The target is an HMA domain-containing protein from bacteria; HMA domains are small folds that commonly bind metal ions through a pair of cysteines. The binder is a nanobody of 121 residues, and both chains are numbered straight through from their first residue, so the numbers do not follow an antibody scheme. Everything said here about structure or binding is computed: no complex has been solved and no affinity measured.

Target sequence: MDIPTLRVRGMHCAACVALITMELDDAGLLAEVSSVALAGNNEGILTLKSDDAAARDRVQAVINALDGYTVHT
Starting design: QVQLVETGGGSVQAGDSLTLSCAASERISSMKYLGWYRQVPGKEREPVAALYTRSGITNYADSVEGRFTISRDNAKNTMYLRMSSLKPEDTAVYYCAAARRPSPHEIKWYWGQGTQVTVSS

Folding the sequences together gives this model.
Amino acid sequence: MDIPTLRVRGMHCAACVALITMELDDAGLLAEVSSVALAGNNEGILTLKSDDAAARDRVQAVINALDGYTVHT
Amino acid sequence: QVQLVETGGGSVQAGDSLTLSCAASERISSMKYLGWYRQVPGKEREPVAALYTRSGITNYADSVEGRFTISRDNAKNTMYLRMSSLKPEDTAVYYCAAARRPSPHEIKWYWGQGTQVTVSS
Repeated sequence: MDIPTLRVRGMHCAACVALITMELDDAGLLAEVSSVALAGNNEGILTLKSDDAAARDRVQAVINALDGYTVHT
Repeated sequence: QVQLVETGGGSVQAGDSLTLSCAASERISSMKYLGWYRQVPGKEREPVAALYTRSGITNYADSVEGRFTISRDNAKNTMYLRMSSLKPEDTAVYYCAAARRPSPHEIKWYWGQGTQVTVSS
């Protein structure tokens, strides 16, 4: 129940999932990520492997730097 | 322009194995992403397998986990999808995909034309 997740606005298709995941891999952060999935309604859910706040902040920063995607809380 | 060409599709029986190949016209070692998708008529194309090339991490759809394996051979400029324990539900047109980042602000996606896989019970 306390699995850390990020909600990502802008994710609407399988290519969006691959793009987000590839950007995290390019940044060396993919090992911190358990899953990236579409949640419907132009949103996705990214699940982290741990509740490490530094890892979460780095993942959030990468996603927020991409045109058309926003992590929201 | 990178071209991707799938081969290896065909008709098989449930429980059989089949390996798809995807040959690239340029070096796949420069790609950031390699993947396989499939599509049943009337449905959206769905992801099957992905290989993220910096880390080497692979991801699979739940429905194929443990049965399918994505791999690559950079020397042959070819990626593969090894499919085992095939089920009728795996019947689809399979597409390979790749992505490259030619500049910091640009991502280019490439898709194959597709190859049919048919699994009979």

In the model, the nanobody sits mainly on a helical face of the target. Alanines, L19 and M22 give this face a greasy centre, and E23, D25 and D26 give it an acidic edge. From CDR1, the binder's K32 packs against M22 and D26 and forms a salt bridge with D26, while Y33 lies on A18 and M22. From CDR2, Y52 covers T21, M22, D25 and L30, I57 touches L30, and R54 and S55 both hold D25 by backbone hydrogen bonds, with the S55 side chain adding another. From CDR3, R101 forms salt bridges with E23 and D26, while I107 and W109 rest on the greasy centre. The framework residue P47 touches A14. This design is the first baseline, and each variant below is compared with the best design so far.

If the binder is given R100L, it will likely bind the target better. Position 100 is in CDR3, next to R101, and neither the old arginine nor the new leucine has a steady contact with the target. The differences appear in CDR2, where the T53 backbone gains a hydrogen bond to target D25 and R54 now packs on G28. These contacts do not show how a change at position 100 produces the gain. L100 is carried forward into the baseline.

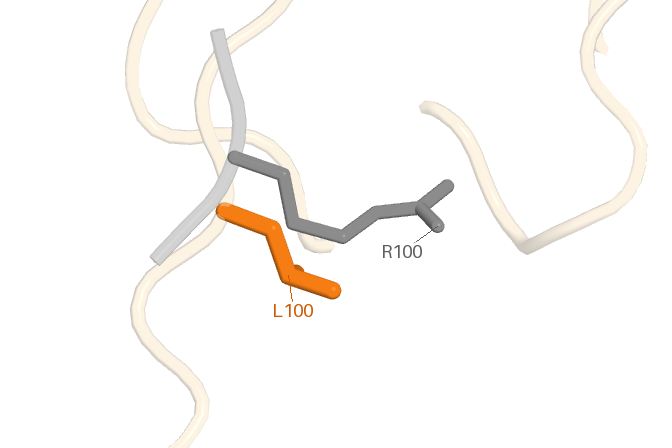
R100L in CDR3, with the old side chain in gray and the new one in orange; no target residue is close enough to be drawn in blue. Here and below, any dashes link polar atoms that lie close in one sampled model; the description keeps to bonds found in a majority of the models.

What Y52L + I107F does to predicted binding is leave it about as it is. L52, in CDR2, still packs on T21, M22, D25 and L30, as the tyrosine does. In CDR3, I107 touches M22, and F107 reaches A15 and L19 as well. The pose shifts: Y33 gains T21 and Y37 gains A14, but K32 no longer packs on D26, P47 leaves A14, and the T53 backbone loses its bond to D25. Gains and losses may roughly cancel, and the pair does not show what either substitution does alone. The baseline keeps Y52 and I107.

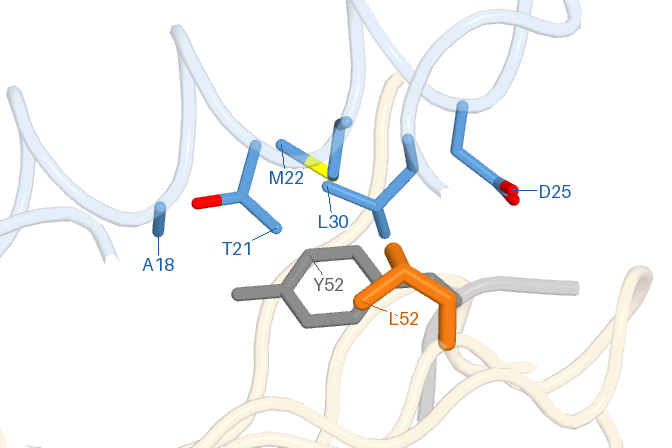
Y52L beside target residues A18, T21, M22, D25 and L30.

Once Y52F is introduced, the predicted interaction between this binder and the target weakens greatly. Phenylalanine keeps the aromatic ring of Y52 and drops only its hydroxyl. In the baseline, Y52 packs on T21, M22, D25 and L30, with no hydrogen bond to the target. The variant has no reliable modelled placement, so its new contacts cannot be read, and the old ones do not explain why losing a hydroxyl should cost so much. Y52 stays.

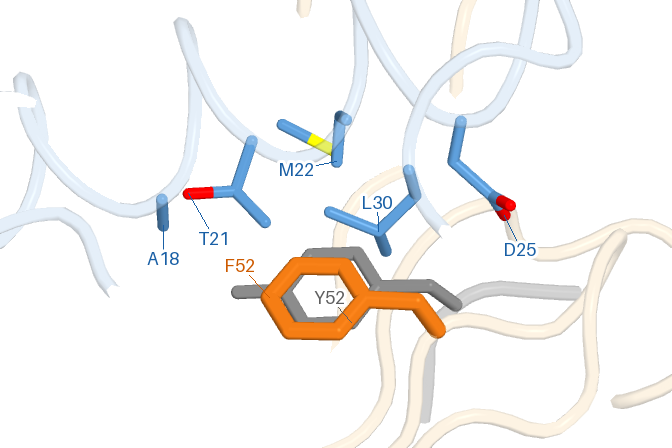
Y52F beside target residues A18, T21, M22, D25 and L30.

When Y33L is introduced into the baseline, predicted binding to the target declines sharply. Y33 is the CDR1 residue lying on A18 and M22. Leucine is also greasy, but it is smaller and has neither the ring nor the hydroxyl. The model does not settle on a trustworthy pose for it, so the likeliest reading is only that leucine is a poor substitute for tyrosine here. The baseline is unchanged.

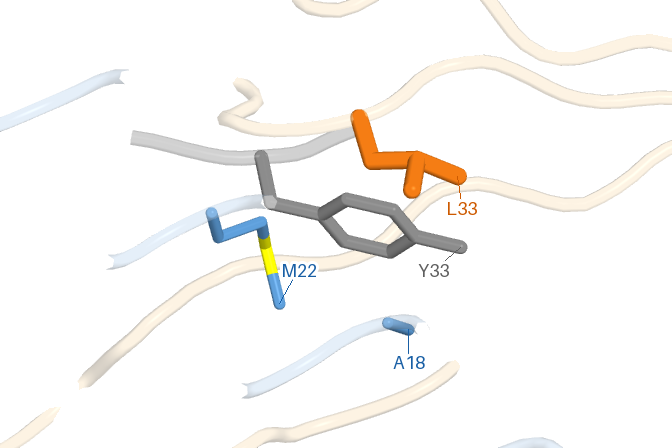
Y33L beside target residues A18 and M22.

If the binder is given R101N, it will likely bind the target much worse. In the baseline, R101 in CDR3 forms salt bridges with two acidic target residues, E23 and D26. N101 is shorter and uncharged, and keeps only a hydrogen bond to E23. Contacts elsewhere go too: Y33 leaves A18, the T53 backbone loses D25, and R54 leaves G28. Losing a positive charge beside two negative ones probably accounts for much of the drop. R101 remains in the baseline.

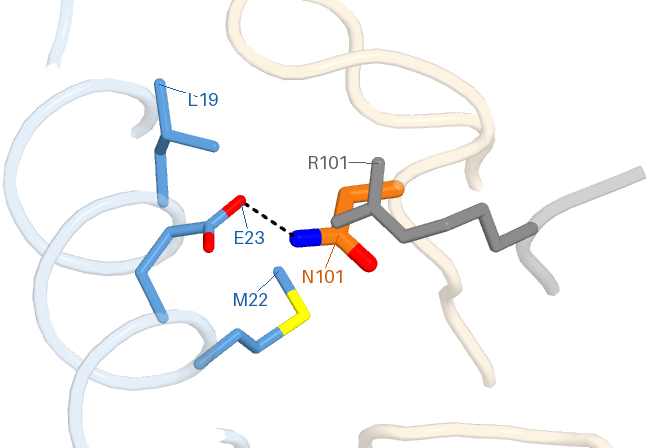
R101N beside target residues L19, M22 and E23, with the old binder laid onto the new pose.

What Y52G + R54K does to predicted binding is weaken it. Both positions are in CDR2. G52 has no side chain, and of the broad surface Y52 covers, only a faint touch on D25 and L30 is left. K54 keeps the backbone bond to D25 and its side chain's bond to the backbone of D26, but packs on D25 alone, where R54 also packs on D26 and G28. The pose shifts: Y37 gains contacts with A14 and A18, while K32 loses its salt bridge with D26. The lost bulk at position 52 may matter, though the pair does not separate the two effects. Neither substitution is kept.

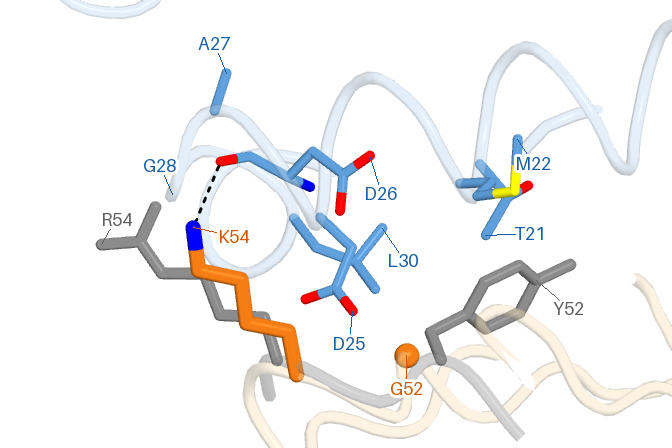
Y52G and R54K beside target residues T21, M22, D25, D26, A27, G28 and L30.

Once Y33W is introduced, the predicted interaction between this binder and the target weakens greatly. Tryptophan is aromatic like tyrosine, but larger. The CDR1 side chain it replaces rests on A18 and M22, and no dependable pose comes out for the variant. The extra bulk may be hard to fit at this spot, but the model gives no contacts to confirm it. Y33 stays.

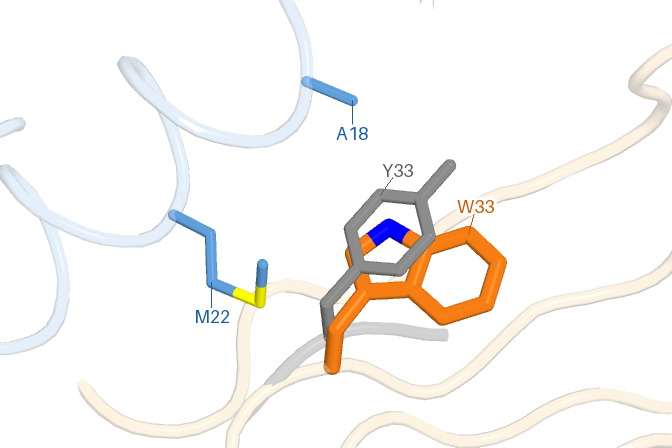
Y33W beside target residues A18 and M22.

When T53E + S55H is introduced into the baseline, predicted binding to the target declines sharply. These CDR2 neighbours both deal with D25: each gives it a backbone hydrogen bond, and the S55 side chain adds one more. E53 brings a negative charge close to that aspartate, and H55 replaces a small hydroxyl side chain with a bulky ring. Repulsion between E53 and D25 is a plausible cause, but the variant has no confident placement and the two changes are not separated. The baseline keeps T53 and S55.

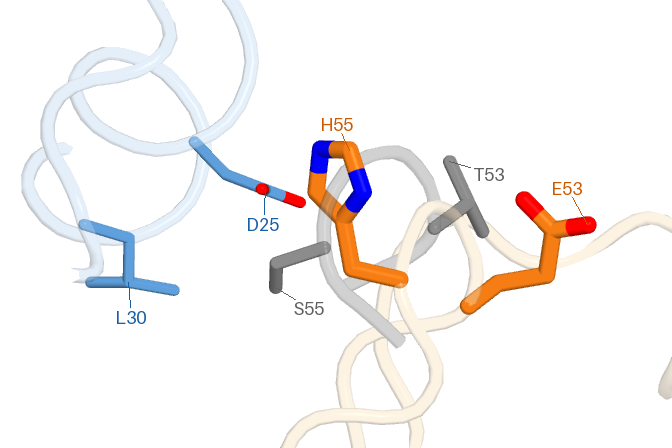
T53E and S55H beside target residues D25 and L30.

If the binder is given K32Y + Y52S, it will likely bind the target much worse. In the baseline, K32 in CDR1 packs on M22 and D26 and forms a salt bridge with D26, while Y52 in CDR2 spreads over T21, M22, D25 and L30. Y32 lacks the positive charge, and S52 is far smaller than tyrosine. Either loss could hurt, but the modelled pose is too uncertain to divide the blame. The baseline stands.

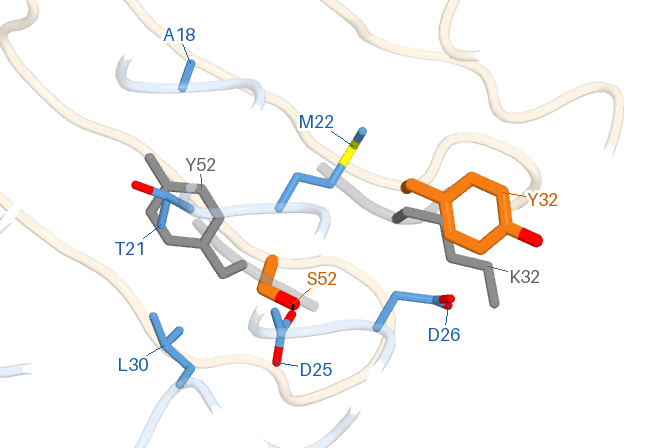
K32Y and Y52S beside target residues A18, T21, M22, D25, D26 and L30.

What K32A does to predicted binding is weaken it. Here position 32 changes alone. A32 still packs on M22, but the salt bridge and packing with D26 are gone. R54, over in CDR2, also loses its side chain's bond to the backbone of D26 and its packing on G28. The missing positive charge opposite D26 is the likely reason for the decline. K32 is retained.

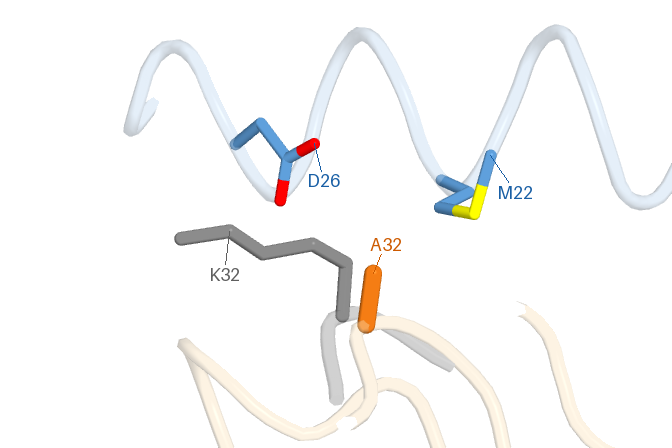
K32A beside target residues M22 and D26.

Once Y33M + Y52W is introduced, the predicted interaction between this binder and the target weakens greatly. M33 replaces the CDR1 ring over A18 and M22 with a flexible greasy chain, and W52 puts a larger ring where Y52 meets T21, M22, D25 and L30. No believable pose emerges, so the new contacts are unknown. Both tyrosines change at once, and the result cannot be assigned to either. The baseline is as before.

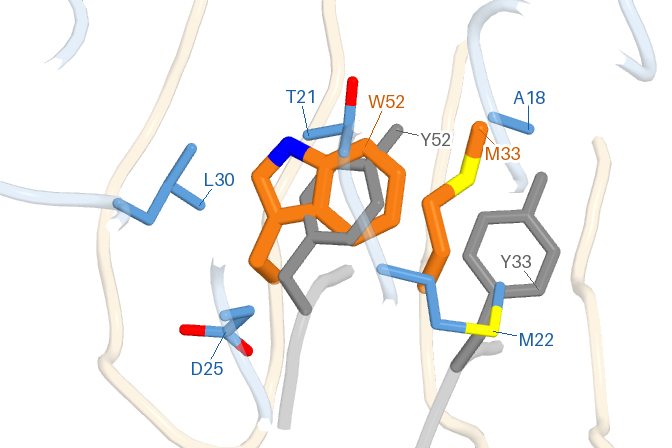
Y33M and Y52W beside target residues A18, T21, M22, D25 and L30.

When I57R + E106K is introduced into the baseline, predicted binding to the target improves. I57, at the far end of CDR2, only packs on L30. R57 keeps that packing, and its side chain adds hydrogen bonds to the backbone of L30, V33 and S34, although it also sits near the like-charged K49. In CDR3, neither E106 nor K106 has a steady target contact. The new bonds from R57 are a reasonable explanation, but the part played by K106 is not isolated. Both substitutions join L100 in the baseline.

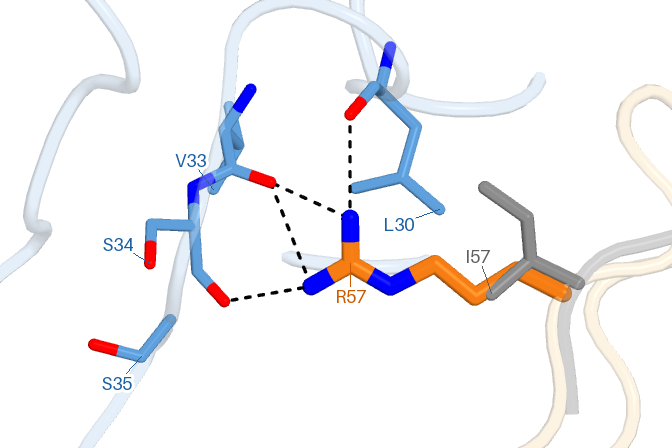
I57R beside target residues L30, V33, S34 and S35.

If the binder is given Y52A + I107V, it will likely bind the target much worse. A52 is too small to cover T21, M22, D25 and L30 as Y52 does, and V107 is slightly smaller than the isoleucine that touches M22 from CDR3. Lost greasy surface would fit the decline, but the model has no firm pose and the pair leaves the shares open. Neither change is kept.

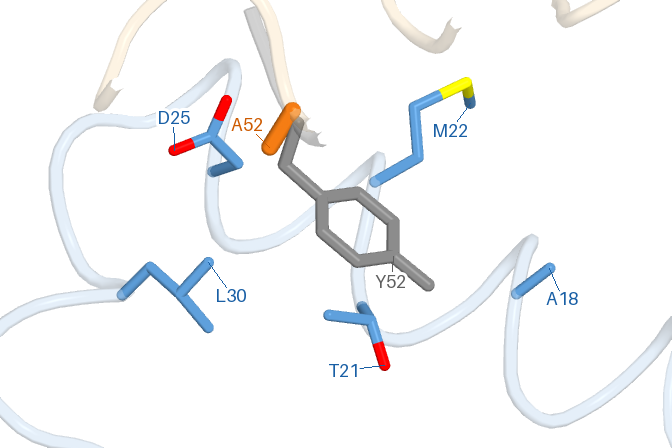
Y52A beside target residues A18, T21, M22, D25 and L30, with the variant laid onto the earlier design's pose.

What Y33V + Y52T does to predicted binding is weaken it greatly. Both replacements are small and have no ring, so the variant loses aromatic bulk over A18 and M22 in CDR1 and over T21, M22, D25 and L30 in CDR2. That loss probably contributes, though the placement is unreliable and the two positions are not tested separately here. The baseline keeps both tyrosines.

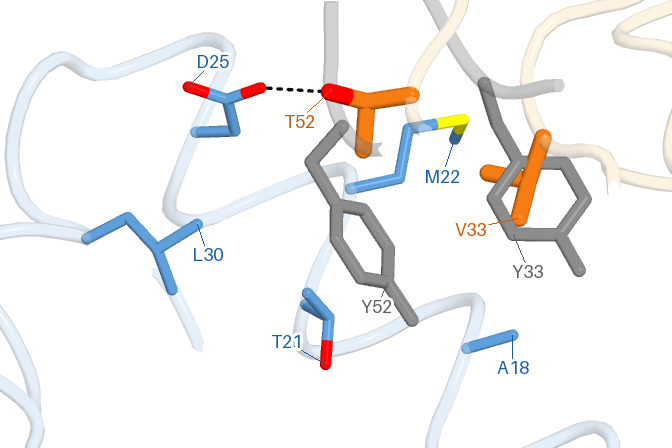
Y33V and Y52T beside target residues A18, T21, M22, D25 and L30.

Once Y52V is introduced, the predicted interaction between this binder and the target weakens greatly. This time position 52 changes alone. Valine is greasy but much smaller than the tyrosine that packs on T21, M22, D25 and L30. Too little reach is a plausible cause, but without a confident pose it cannot be checked against new contacts. Y52 stays in the baseline.

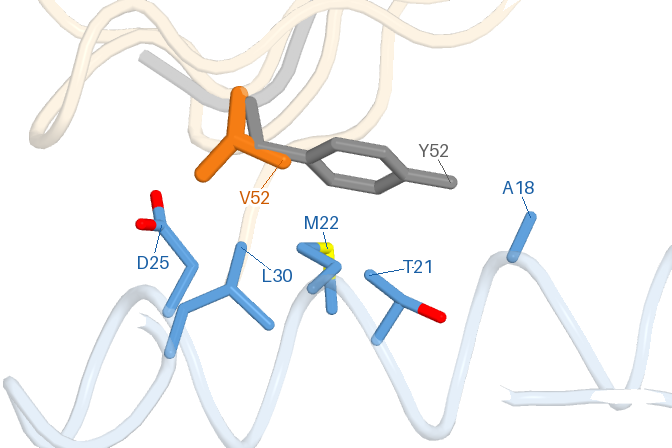
Y52V beside target residues A18, T21, M22, D25 and L30, with the variant laid onto the earlier design's pose.

When Y33W is introduced into the baseline, which now also carries R57 and K106, predicted binding to the target declines sharply. This time the contacts can be read: W33 still packs on M22 but no longer on A18. The larger ring seems not to replace the tyrosine's fit, though one lost contact hardly explains so large a drop. Y33 is kept.

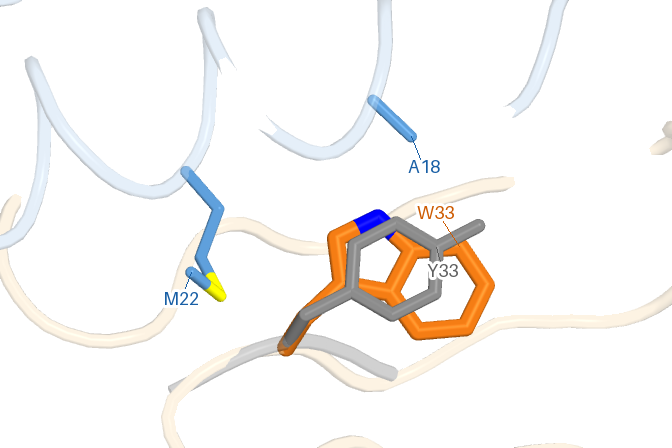
Y33W beside target residues A18 and M22, in the baseline carrying R57 and K106.

If the binder is given Y52W + R57Y, it will likely bind the target much worse. Both residues are in CDR2. W52 enlarges the ring that meets T21, M22, D25 and L30, while Y57 removes the arginine whose side chain bonds to the backbone of L30, V33 and S34. Losing those bonds could well hurt, but the pose is not dependable and W52 may be just as responsible. The baseline keeps Y52 and R57.

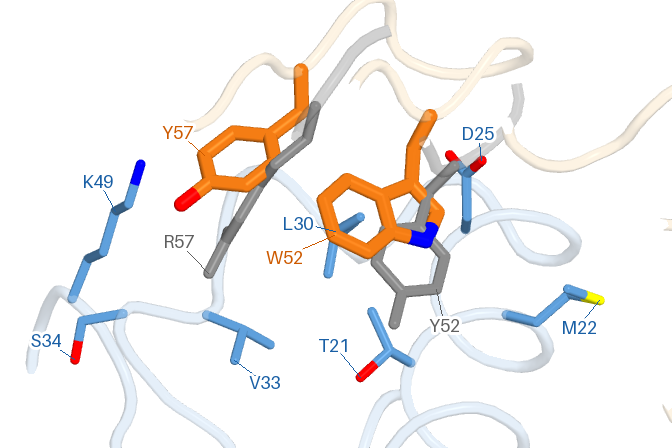
Y52W and R57Y beside target residues T21, M22, D25, L30, V33, S34 and K49.

What Y33T does to predicted binding is weaken it greatly. Threonine keeps a hydroxyl but is much smaller than tyrosine and has no ring. T33 only grazes M22 and does not reach A18, so the CDR1 contact with the greasy centre nearly disappears. The loss of bulk is the likely reason. The baseline does not change.

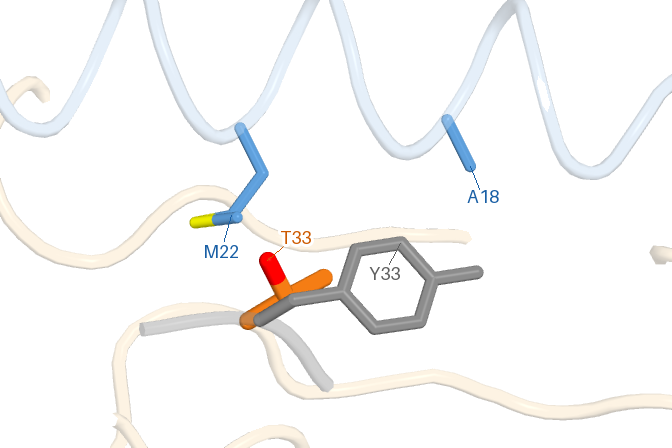
Y33T beside target residues A18 and M22.

Once A99I is introduced, the predicted interaction between this binder and the target strengthens. A99, in CDR3, makes only slight contact with M22, whereas the larger, greasy I99 packs on it properly. Its neighbours rearrange: I107 moves from M22 to L19, and W109 gains A15. More greasy surface against M22 probably helps. I99 is carried forward.

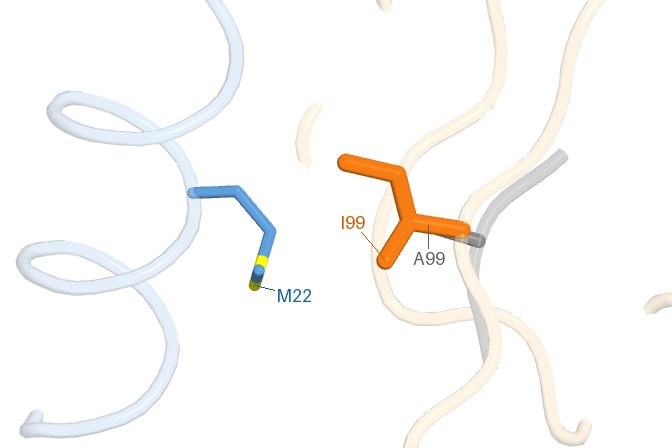
A99I beside target residue M22.

The overall best is therefore the last baseline, which carries I57R, A99I, R100L and E106K. It is predicted to bind far better than the starting design.

Final design: QVQLVETGGGSVQAGDSLTLSCAASERISSMKYLGWYRQVPGKEREPVAALYTRSGRTNYADSVEGRFTISRDNAKNTMYLRMSSLKPEDTAVYYCAAILRPSPHKIKWYWGQGTQVTVSS

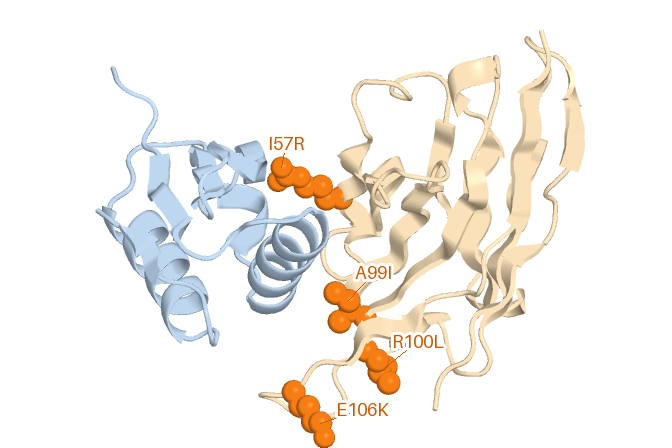
The whole final complex, with the target in pale blue, the binder in pale orange, and the side chains that differ from the start as orange spheres.

What this target wants, as far as the predictions show, is a binder that covers the greasy centre around A18 and M22 and answers the acidic edge with positive charge. Position 33 favors tyrosine: leucine, tryptophan and threonine are each much worse alone, and methionine and valine do no better in pairs. Position 52 also favors tyrosine, since phenylalanine and valine are both much worse alone. Leucine holds level there, but only alongside I107F, so its own effect is unknown.

For charge, the predictions favor lysine at 32, facing D26, and arginine at 101, facing E23 and D26; K32A and R101N each weaken predicted binding alone, R101N by more. Around D25, it seems prudent to leave T53 and S55 alone and to avoid adding negative charge, though only the pair T53E + S55H speaks to this. At 57, a long side chain that can bond to the target's backbone looks useful, with the caution that I57R is tested only with E106K. At 99, a greasy side chain large enough to pack on M22 is favored over alanine. Leucine at 100 is favored as well, for reasons the contacts leave open. P47 and W109 also touch the target, but no variant tests them.